# Designing a nanobody against a SipL SPOCS domain-containing protein

The target, a SipL SPOCS domain-containing protein from Eubacteriales: MLNCDYTGNTSYKFYNKCIIESEDINIVGEYPANKIEKALTCFADKDKWTEFYLPEIVDIPTQKPDMEGIVEVHSCVEIISQRVIKTPVVMGYTNTAGNFISGENIPNAECTNLTGRKLIIEGLLKQKVIYTADDDEQSLHSANFEIPFSTFIIIEKDTPLSQQFRITPYIEDIFVSRLSERSVFKNTTIFIKASKVC

The starting nanobody: QVQLVESGGGLVQPGGSLRLSCAASGSIFSIFMWGWYRQAPGEQRESVASMFGDDIIYYADSVKGRFTISRDNAKNTVALQMNSLKPEDTAVYYCHATVKPRGGYLQYWGQGTQVTVSS

Computed backbone of the complex, before any changes:
Amino acid sequence: MLNCDYTGNTSYKFYNKCIIESEDINIVGEYPANKIEKALTCFADKDKWTEFYLPEIVDIPTQKPDMEGIVEVHSCVEIISQRVIKTPVVMGYTNTAGNFISGENIPNAECTNLTGRKLIIEGLLKQKVIYTADDDEQSLHSANFEIPFSTFIIIEKDTPLSQQFRITPYIEDIFVSRLSERSVFKNTTIFIKASKVC
Amino acid sequence: QVQLVESGGGLVQPGGSLRLSCAASGSIFSIFMWGWYRQAPGEQRESVASMFGDDIIYYADSVKGRFTISRDNAKNTVALQMNSLKPEDTAVYYCHATVKPRGGYLQYWGQGTQVTVSS
């Protein structure tokens, strides 16, 4: 996908508390968590969601000059595919006295009980890092990175395997740290909302 | 208020080993990212090793294969095992921690510990 919407522009700063002055890095594509909460309330009980980190260490391509400092990071998410699958739940059993004992729901890390249905989502995080080169002119250069990901959302019991969802990704937070003249650590916090399509 | 205290520096002969340790205090529940940096006289501070979680780890090329970063979440500590030390490793080594409070990121530095590699 080349048509990511970066309309959620924000800026934030890295602050050094003791020794090193903070540097301003312009972040494009971030959508603040408080605005995501508003979007959820507009679509009530039927929205399902998940949230996860995508940390990575990336290197500037060898043909590009060494980096002095990071100026700007553009990020967006492209959704590649979705599918509904059946998953296990704890089943009930009949005890030795002949009584049926129901299985119990098992909560997951998101405090959502297993339902037997997951929505599998695959996507691509596209990022552009704009930096100043370590040369006499401090020229601007960019490096592009595409990071595939896979995640899931627990959805309603008995959802048809053919059910389609409107998948809306949000980038809640972007952290970048220059590790060397060639390497950057970056972490992107992604929130994905899924709404049933009738 | 986070405070970082390094230990384990000292004088060692070439080929020797040292283990640096850093403890974070000040009611931090978790460190987002740990790092070790070093600075030789007249040079800029450089990243030596960095660690996010247990498996996203960076090493500078000059130390790869010789140094190992590790963390202990229960003790809120990070360590740097430095093997096969060379005179070029002589520097003040700094512990670095990044935490993520609401609305931003904060970085903290230790006061540094001297590592000297000489015969």

The site lies mainly on target strands. The binder's CDR1 loop sets Phe32 against target Phe175 and Asn187, and Met33 against target Phe185. From CDR2, Phe52, Ile56 and Tyr58 together cover target Pro55, Ile57, Leu179, Ser183 and Phe185. From CDR3, Thr98, Lys100 and Tyr105 gather around target Asp173 and Phe175.

Numbering runs sequentially along each chain, not by an antibody scheme, and all substitutions are in the binder. Structures and outcomes alike are computed, and none has been checked by experiment.

Round 1. Q: With tryptophan in place of Tyr58 and aspartate in place of Gln107, does the binder attach better? A: Yes, it is predicted to, and this becomes the parent sequence. Trp58 keeps tyrosine's contacts with target Leu179 and Ser183, adds target Ile57 and Ser180, and hydrogen-bonds to target Ser183. Position 107 gives up a faint contact, and the binder shifts, losing framework contacts through its Ser47 and Trp109. The larger ring plausibly helps, though the substitutions are not tested separately.

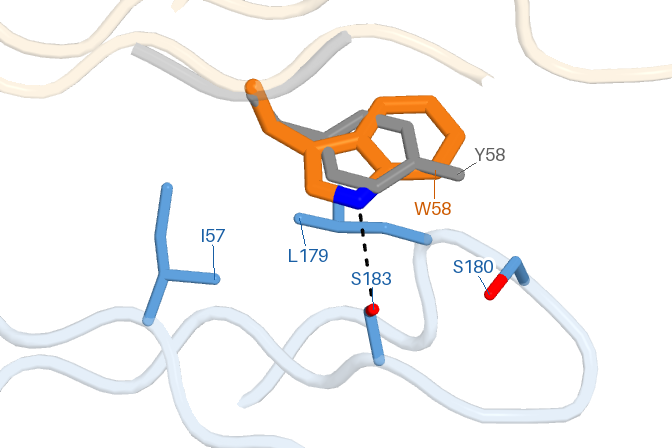
Tryptophan (orange) in place of Tyr58 (gray), with target Ile57, Leu179, Ser180 and Ser183 (blue). Only one of the repeated predictions is pictured each time, with dashes for its possible hydrogen bonds; the discussion ignores those that don't recur across predictions.

Round 2. Q: Are glutamine in place of Thr98 and methionine in place of Tyr105 tolerated without loss of affinity? A: No, predicted affinity falls sharply. Both original residues lie against target Phe175, and Tyr105 hydrogen-bonds to target Asp173, which methionine's side chain cannot do. The variant cannot be placed reliably, so that explanation is an inference.

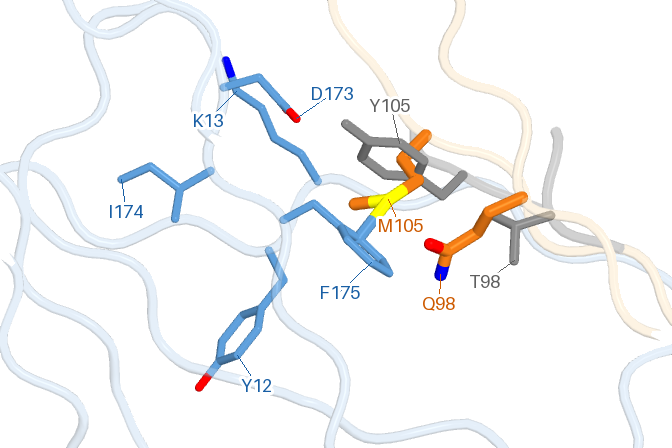
Methionine in place of Tyr105 and glutamine in place of Thr98, near target Asp173 and Phe175.

Round 3. Q: Is the combination of serine in place of Phe32, leucine in place of Trp58 and asparagine in place of Lys100 affinity-enhancing, affinity-reducing or affinity-neutral? A: Strongly affinity-reducing, as modelled. No dependable binding arrangement emerges. Two contacting rings disappear, as does the charge behind Lys100's salt bridge to target Asp173, and any of these losses could matter.

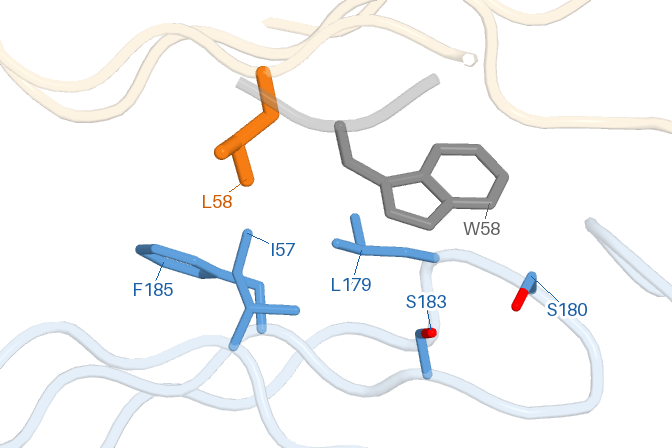
Leucine in place of Trp58, near target Ile57, Leu179 and Ser183.

Round 4. Q: How would binding shift with valine in place of Phe52, arginine in place of Lys100 and leucine in place of Asp107? A: It is expected to weaken greatly. Arginine keeps the charge facing target Asp173, and Asp107 has no stable contact to lose. Valine may be too short to span target Pro55 and Phe185 as Phe52 does, but the new geometry is uncertain.

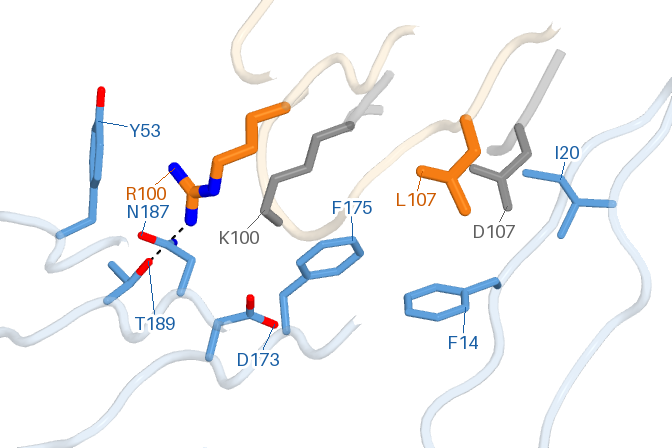
Leucine in place of Asp107 and arginine in place of Lys100, with target Ile20, Asp173 and Phe175.

Round 5. Q: Does the binder attach better with phenylalanine in place of its own Ile57 and tyrosine in place of both Lys100 and Asp107? A: No, predicted attachment is far poorer. The binder shifts, with position 57 still only grazing target Ile57. Tyr100 trades the salt bridge to target Asp173 for a hydrogen bond and packing, while Tyr107 meets target Phe175. Losing the charge pair may outweigh the added contact.

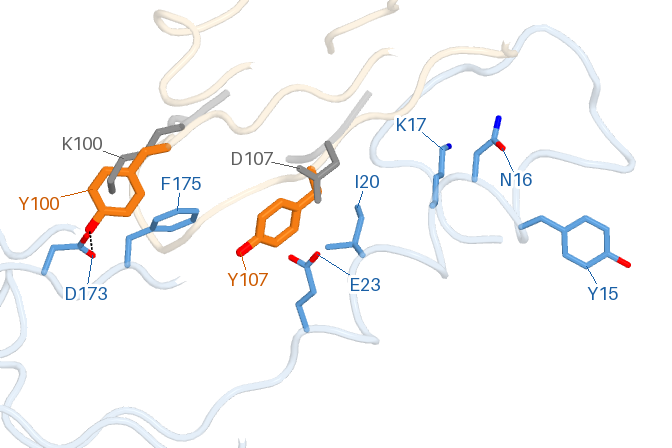
Tyrosines in place of Asp107 and Lys100, with target Lys17, Asp173 and Phe175.

Round 6. Q: Does affinity survive valine in place of Ser50, threonine in place of Trp58 and leucine in place of Gly104? A: No, much of the predicted affinity is lost. Ser50 and Gly104 only brush the target, whereas Trp58 covers a broad patch around target Leu179. Small threonine probably cannot fill that space, although there is no trustworthy structure to confirm it.

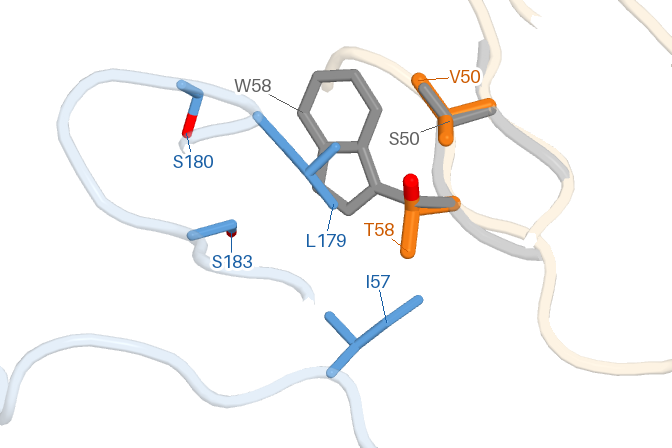
Threonine in place of Trp58 and valine in place of Ser50, overlaid on the parent's pose near target Leu179 and Ser183.

Round 7. Q: How would you categorise valine in place of Trp58, tyrosine in place of Lys100 and arginine in place of Tyr105? A: Severely affinity-reducing, by prediction. The variant's placement is unresolved. It lacks the large ring beside target Leu179 and alters both partners of target Asp173. Arginine could in principle pair with that aspartate, but it does not rescue this combination.

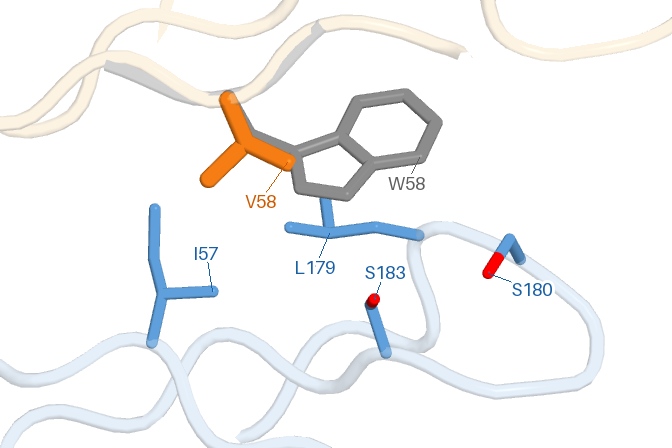
Valine in place of Trp58, overlaid on the parent's pose near target Ile57, Leu179 and Ser183.

Round 8. Q: How would binding respond to isoleucine in place of Thr98, valine in place of Pro101 and arginine in place of Gly104? A: It is predicted to strengthen, and all three enter the parent sequence. Ile98 rests on target Phe175 as threonine does, and its wholly nonpolar side chain may suit the ring better. Val101 and Arg104 make no lasting contact but could reshape the loop. The binder shifts and its Phe32 gains target Phe185. No single substitution can be credited.

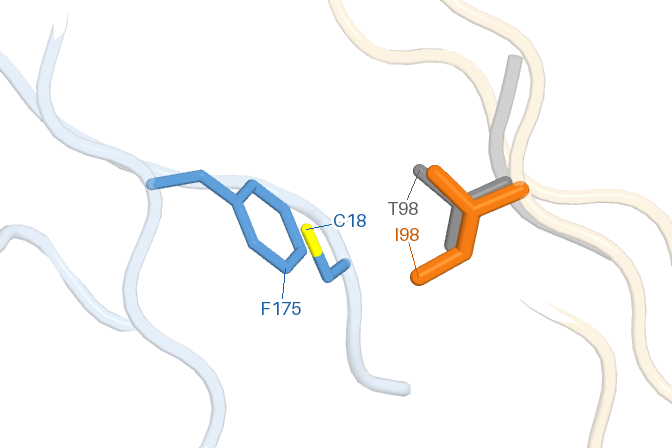
Isoleucine in place of Thr98, with target Cys18 and Phe175.

Round 9. Q: Is attachment better with arginine in place of Phe32, lysine in place of Tyr105 and asparagine in place of Asp107? A: No, it is computed to be much weaker. The binder moves: Arg32 forms a salt bridge with target Asp173, Lys105 forms one with target Glu23, and Asn107 hydrogen-bonds to target Glu21 and Glu23. These links apparently cannot replace the rings of Phe32 and Tyr105 against target Phe175.

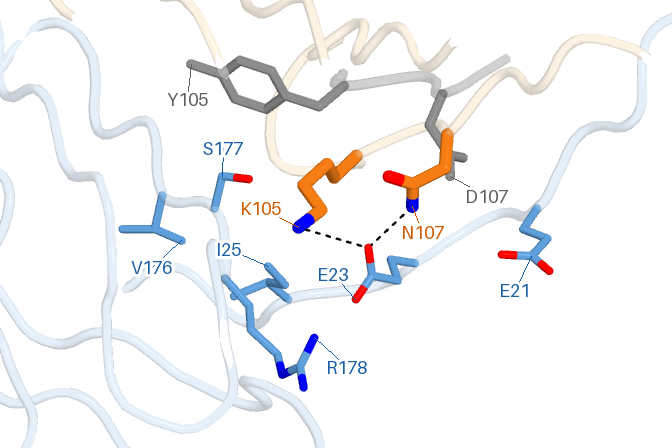
Lysine in place of Tyr105 and asparagine in place of Asp107 near target Glu21 and Glu23, with the parent overlaid on the new pose.

Round 10. Q: Are tryptophan in place of Phe52, tyrosine in place of Ile56 and asparagine in place of Tyr105 tolerated? A: No, modelled affinity drops steeply. With no credible complex to inspect, the reasons are tentative. Larger side chains may crowd target Pro55 and Phe185, and asparagine lacks the ring that Tyr105 lays on target Phe175.

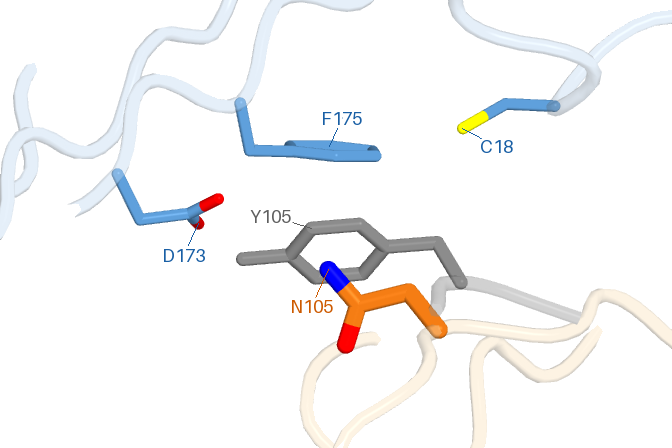
Asparagine in place of Tyr105, overlaid on the parent's pose near target Cys18, Asp173 and Phe175.

Round 11. Q: Do arginine in place of Phe32, leucine in place of Ile56 and tyrosine in place of His96 enhance affinity, reduce it or leave it alone? A: They greatly reduce predicted affinity. Leucine is a conservative exchange, and His96 has no consistent target partner. A charge replacing the ring against target Phe175 and Phe185 is therefore a plausible cause, though the new contacts cannot be established.

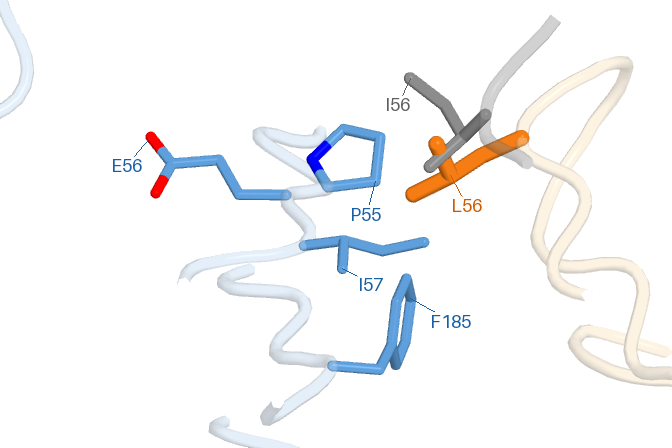
Leucine in place of Ile56, with target Pro55, Ile57 and Phe185.

Round 12. Q: What happens to binding with aspartate in place of Phe32, glycine in place of Ile56 and arginine in place of Tyr105? A: It is expected to weaken drastically. The binder finds no convincing fit. Glycine removes the side chain touching target Pro55, Ile57 and Phe185, and charges replace the rings on target Phe175, probably leaving this nonpolar surface poorly covered.

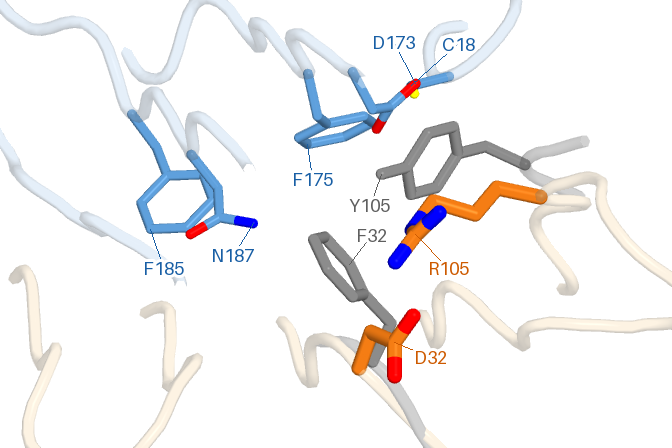
Arginine in place of Tyr105 and aspartate in place of Phe32, overlaid on the parent's pose near target Asp173, Phe175 and Phe185.

Round 13. Q: Does the binder hold on better with leucine in place of Phe32, valine in place of its Ile57 and asparagine in place of Asp107? A: No, its predicted hold is far weaker. Of these binder residues, only Phe32 has substantial contacts, with target Phe175, Phe185 and Asn187. Nonpolar character without the flat ring may be insufficient there, but the variant's orientation is unclear.

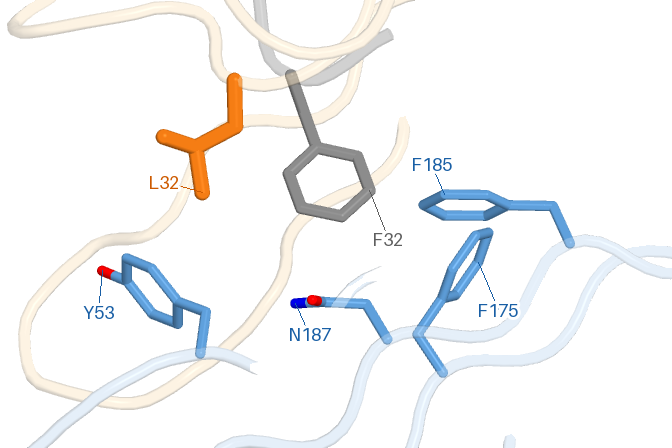
Leucine in place of Phe32, with target Phe175, Phe185 and Asn187.

Round 14. Q: Can the binder take lysine in place of Phe52 and proline in place of Ile98 without losing affinity? A: No, the computed loss is large. No reliable complex results. Lysine would bring a charge to nonpolar target Pro55 and Phe185, while proline may distort the binder's backbone beside target Phe175.

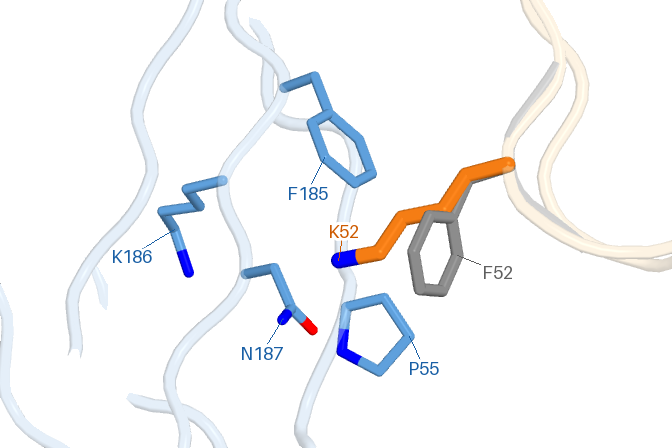
Lysine in place of Phe52, overlaid on the parent's pose near target Pro55 and Phe185.

Round 15. Q: Which affinity category fits leucine in place of Met33, tyrosine in place of Ile56 and phenylalanine in place of binder Ile57? A: Affinity-reducing, in the prediction. Leu33 retains contact with target Phe185, and Phe57 stays marginal. Tyr56 keeps target Pro55 but loses target Ile57 and Phe185, which may explain the decline, even though a shift brings binder Trp109 onto target Ile19.

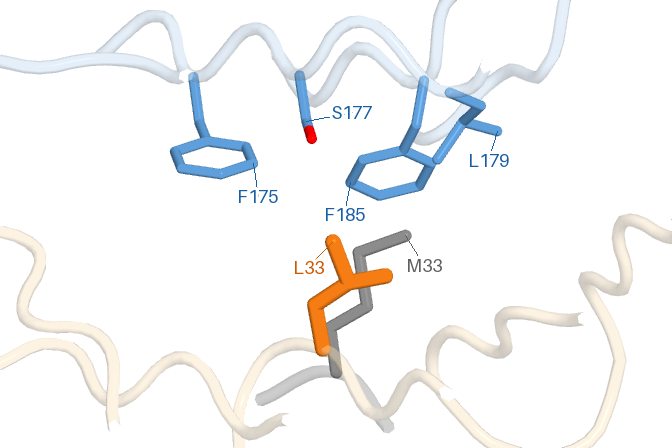
Leucine in place of Met33, with target Phe175, Leu179 and Phe185.

Round 16. Q: How would binding shift with glutamine in place of Met33, leucine in place of Phe52 and lysine in place of Tyr105? A: It is predicted to weaken sharply. Met33 and Phe52 both press on target Phe185, while Tyr105 spans target Asp173 and Phe175. Smaller or more polar replacements probably cover these rings less well, though their contacts remain undetermined.

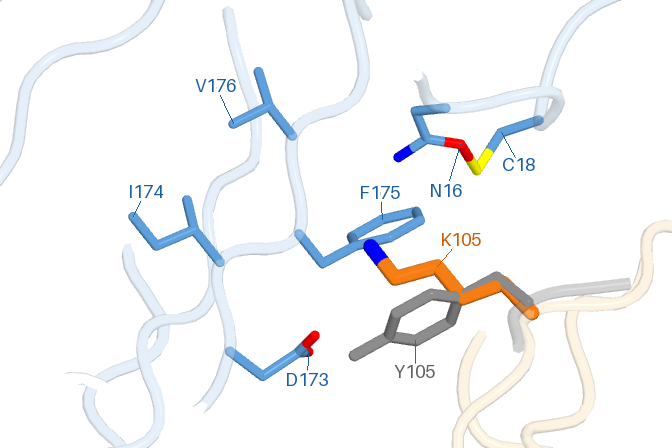
Lysine in place of Tyr105, overlaid on the parent's pose near target Asp173 and Phe175.

Round 17. Q: Does attachment improve with leucine in place of Phe52 and valine in place of Ile98? A: No, modelled attachment is much poorer. The binder cannot be positioned with confidence. Both replacements are nonpolar but smaller, suggesting that size and shape matter against target Pro55 and Phe185, against target Phe175, or in both places.

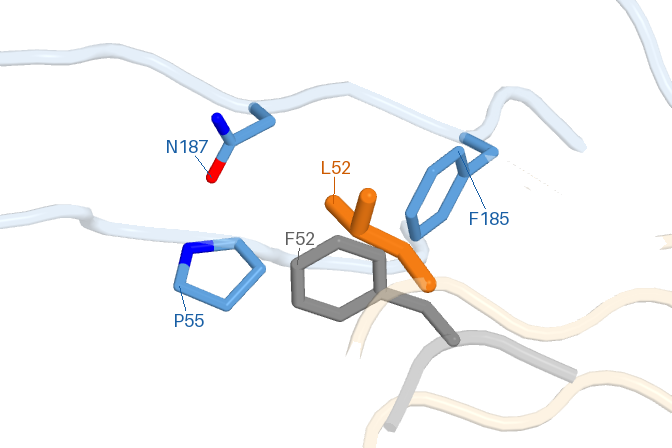
Leucine in place of Phe52, with target Pro55, Phe185 and Asn187.

The best design comes from round 8 and carries Trp58, Ile98, Val101, Arg104 and Asp107. It is predicted to bind far better than the start, with moderate confidence in its interface.

Its sequence: QVQLVESGGGLVQPGGSLRLSCAASGSIFSIFMWGWYRQAPGEQRESVASMFGDDIIWYADSVKGRFTISRDNAKNTVALQMNSLKPEDTAVYYCHAIVKVRGRYLDYWGQGTQVTVSS

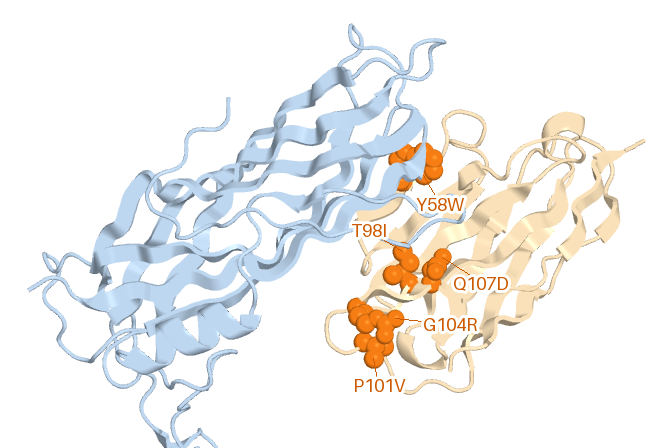
The whole final complex, with the target pale blue, the binder pale orange and side chains that differ from the start as orange spheres.

The predictions favor broad, closely fitted nonpolar coverage of this target. That means binder Phe32 and Ile98 on target Phe175, binder Met33, Phe52 and Ile56 around target Phe185, and a large ring at binder position 58 that reaches target Ile57 and Leu179 and hydrogen-bonds to target Ser183. For target Asp173, they favor a positive charge at binder position 100 and a hydrogen-bonding aromatic at 105.

Because substitutions always come in groups, each preference is an inference. The predictions argue against shrinking the core side chains, replacing their rings with charges or enlarging binder Ile56, even when new contacts appear elsewhere.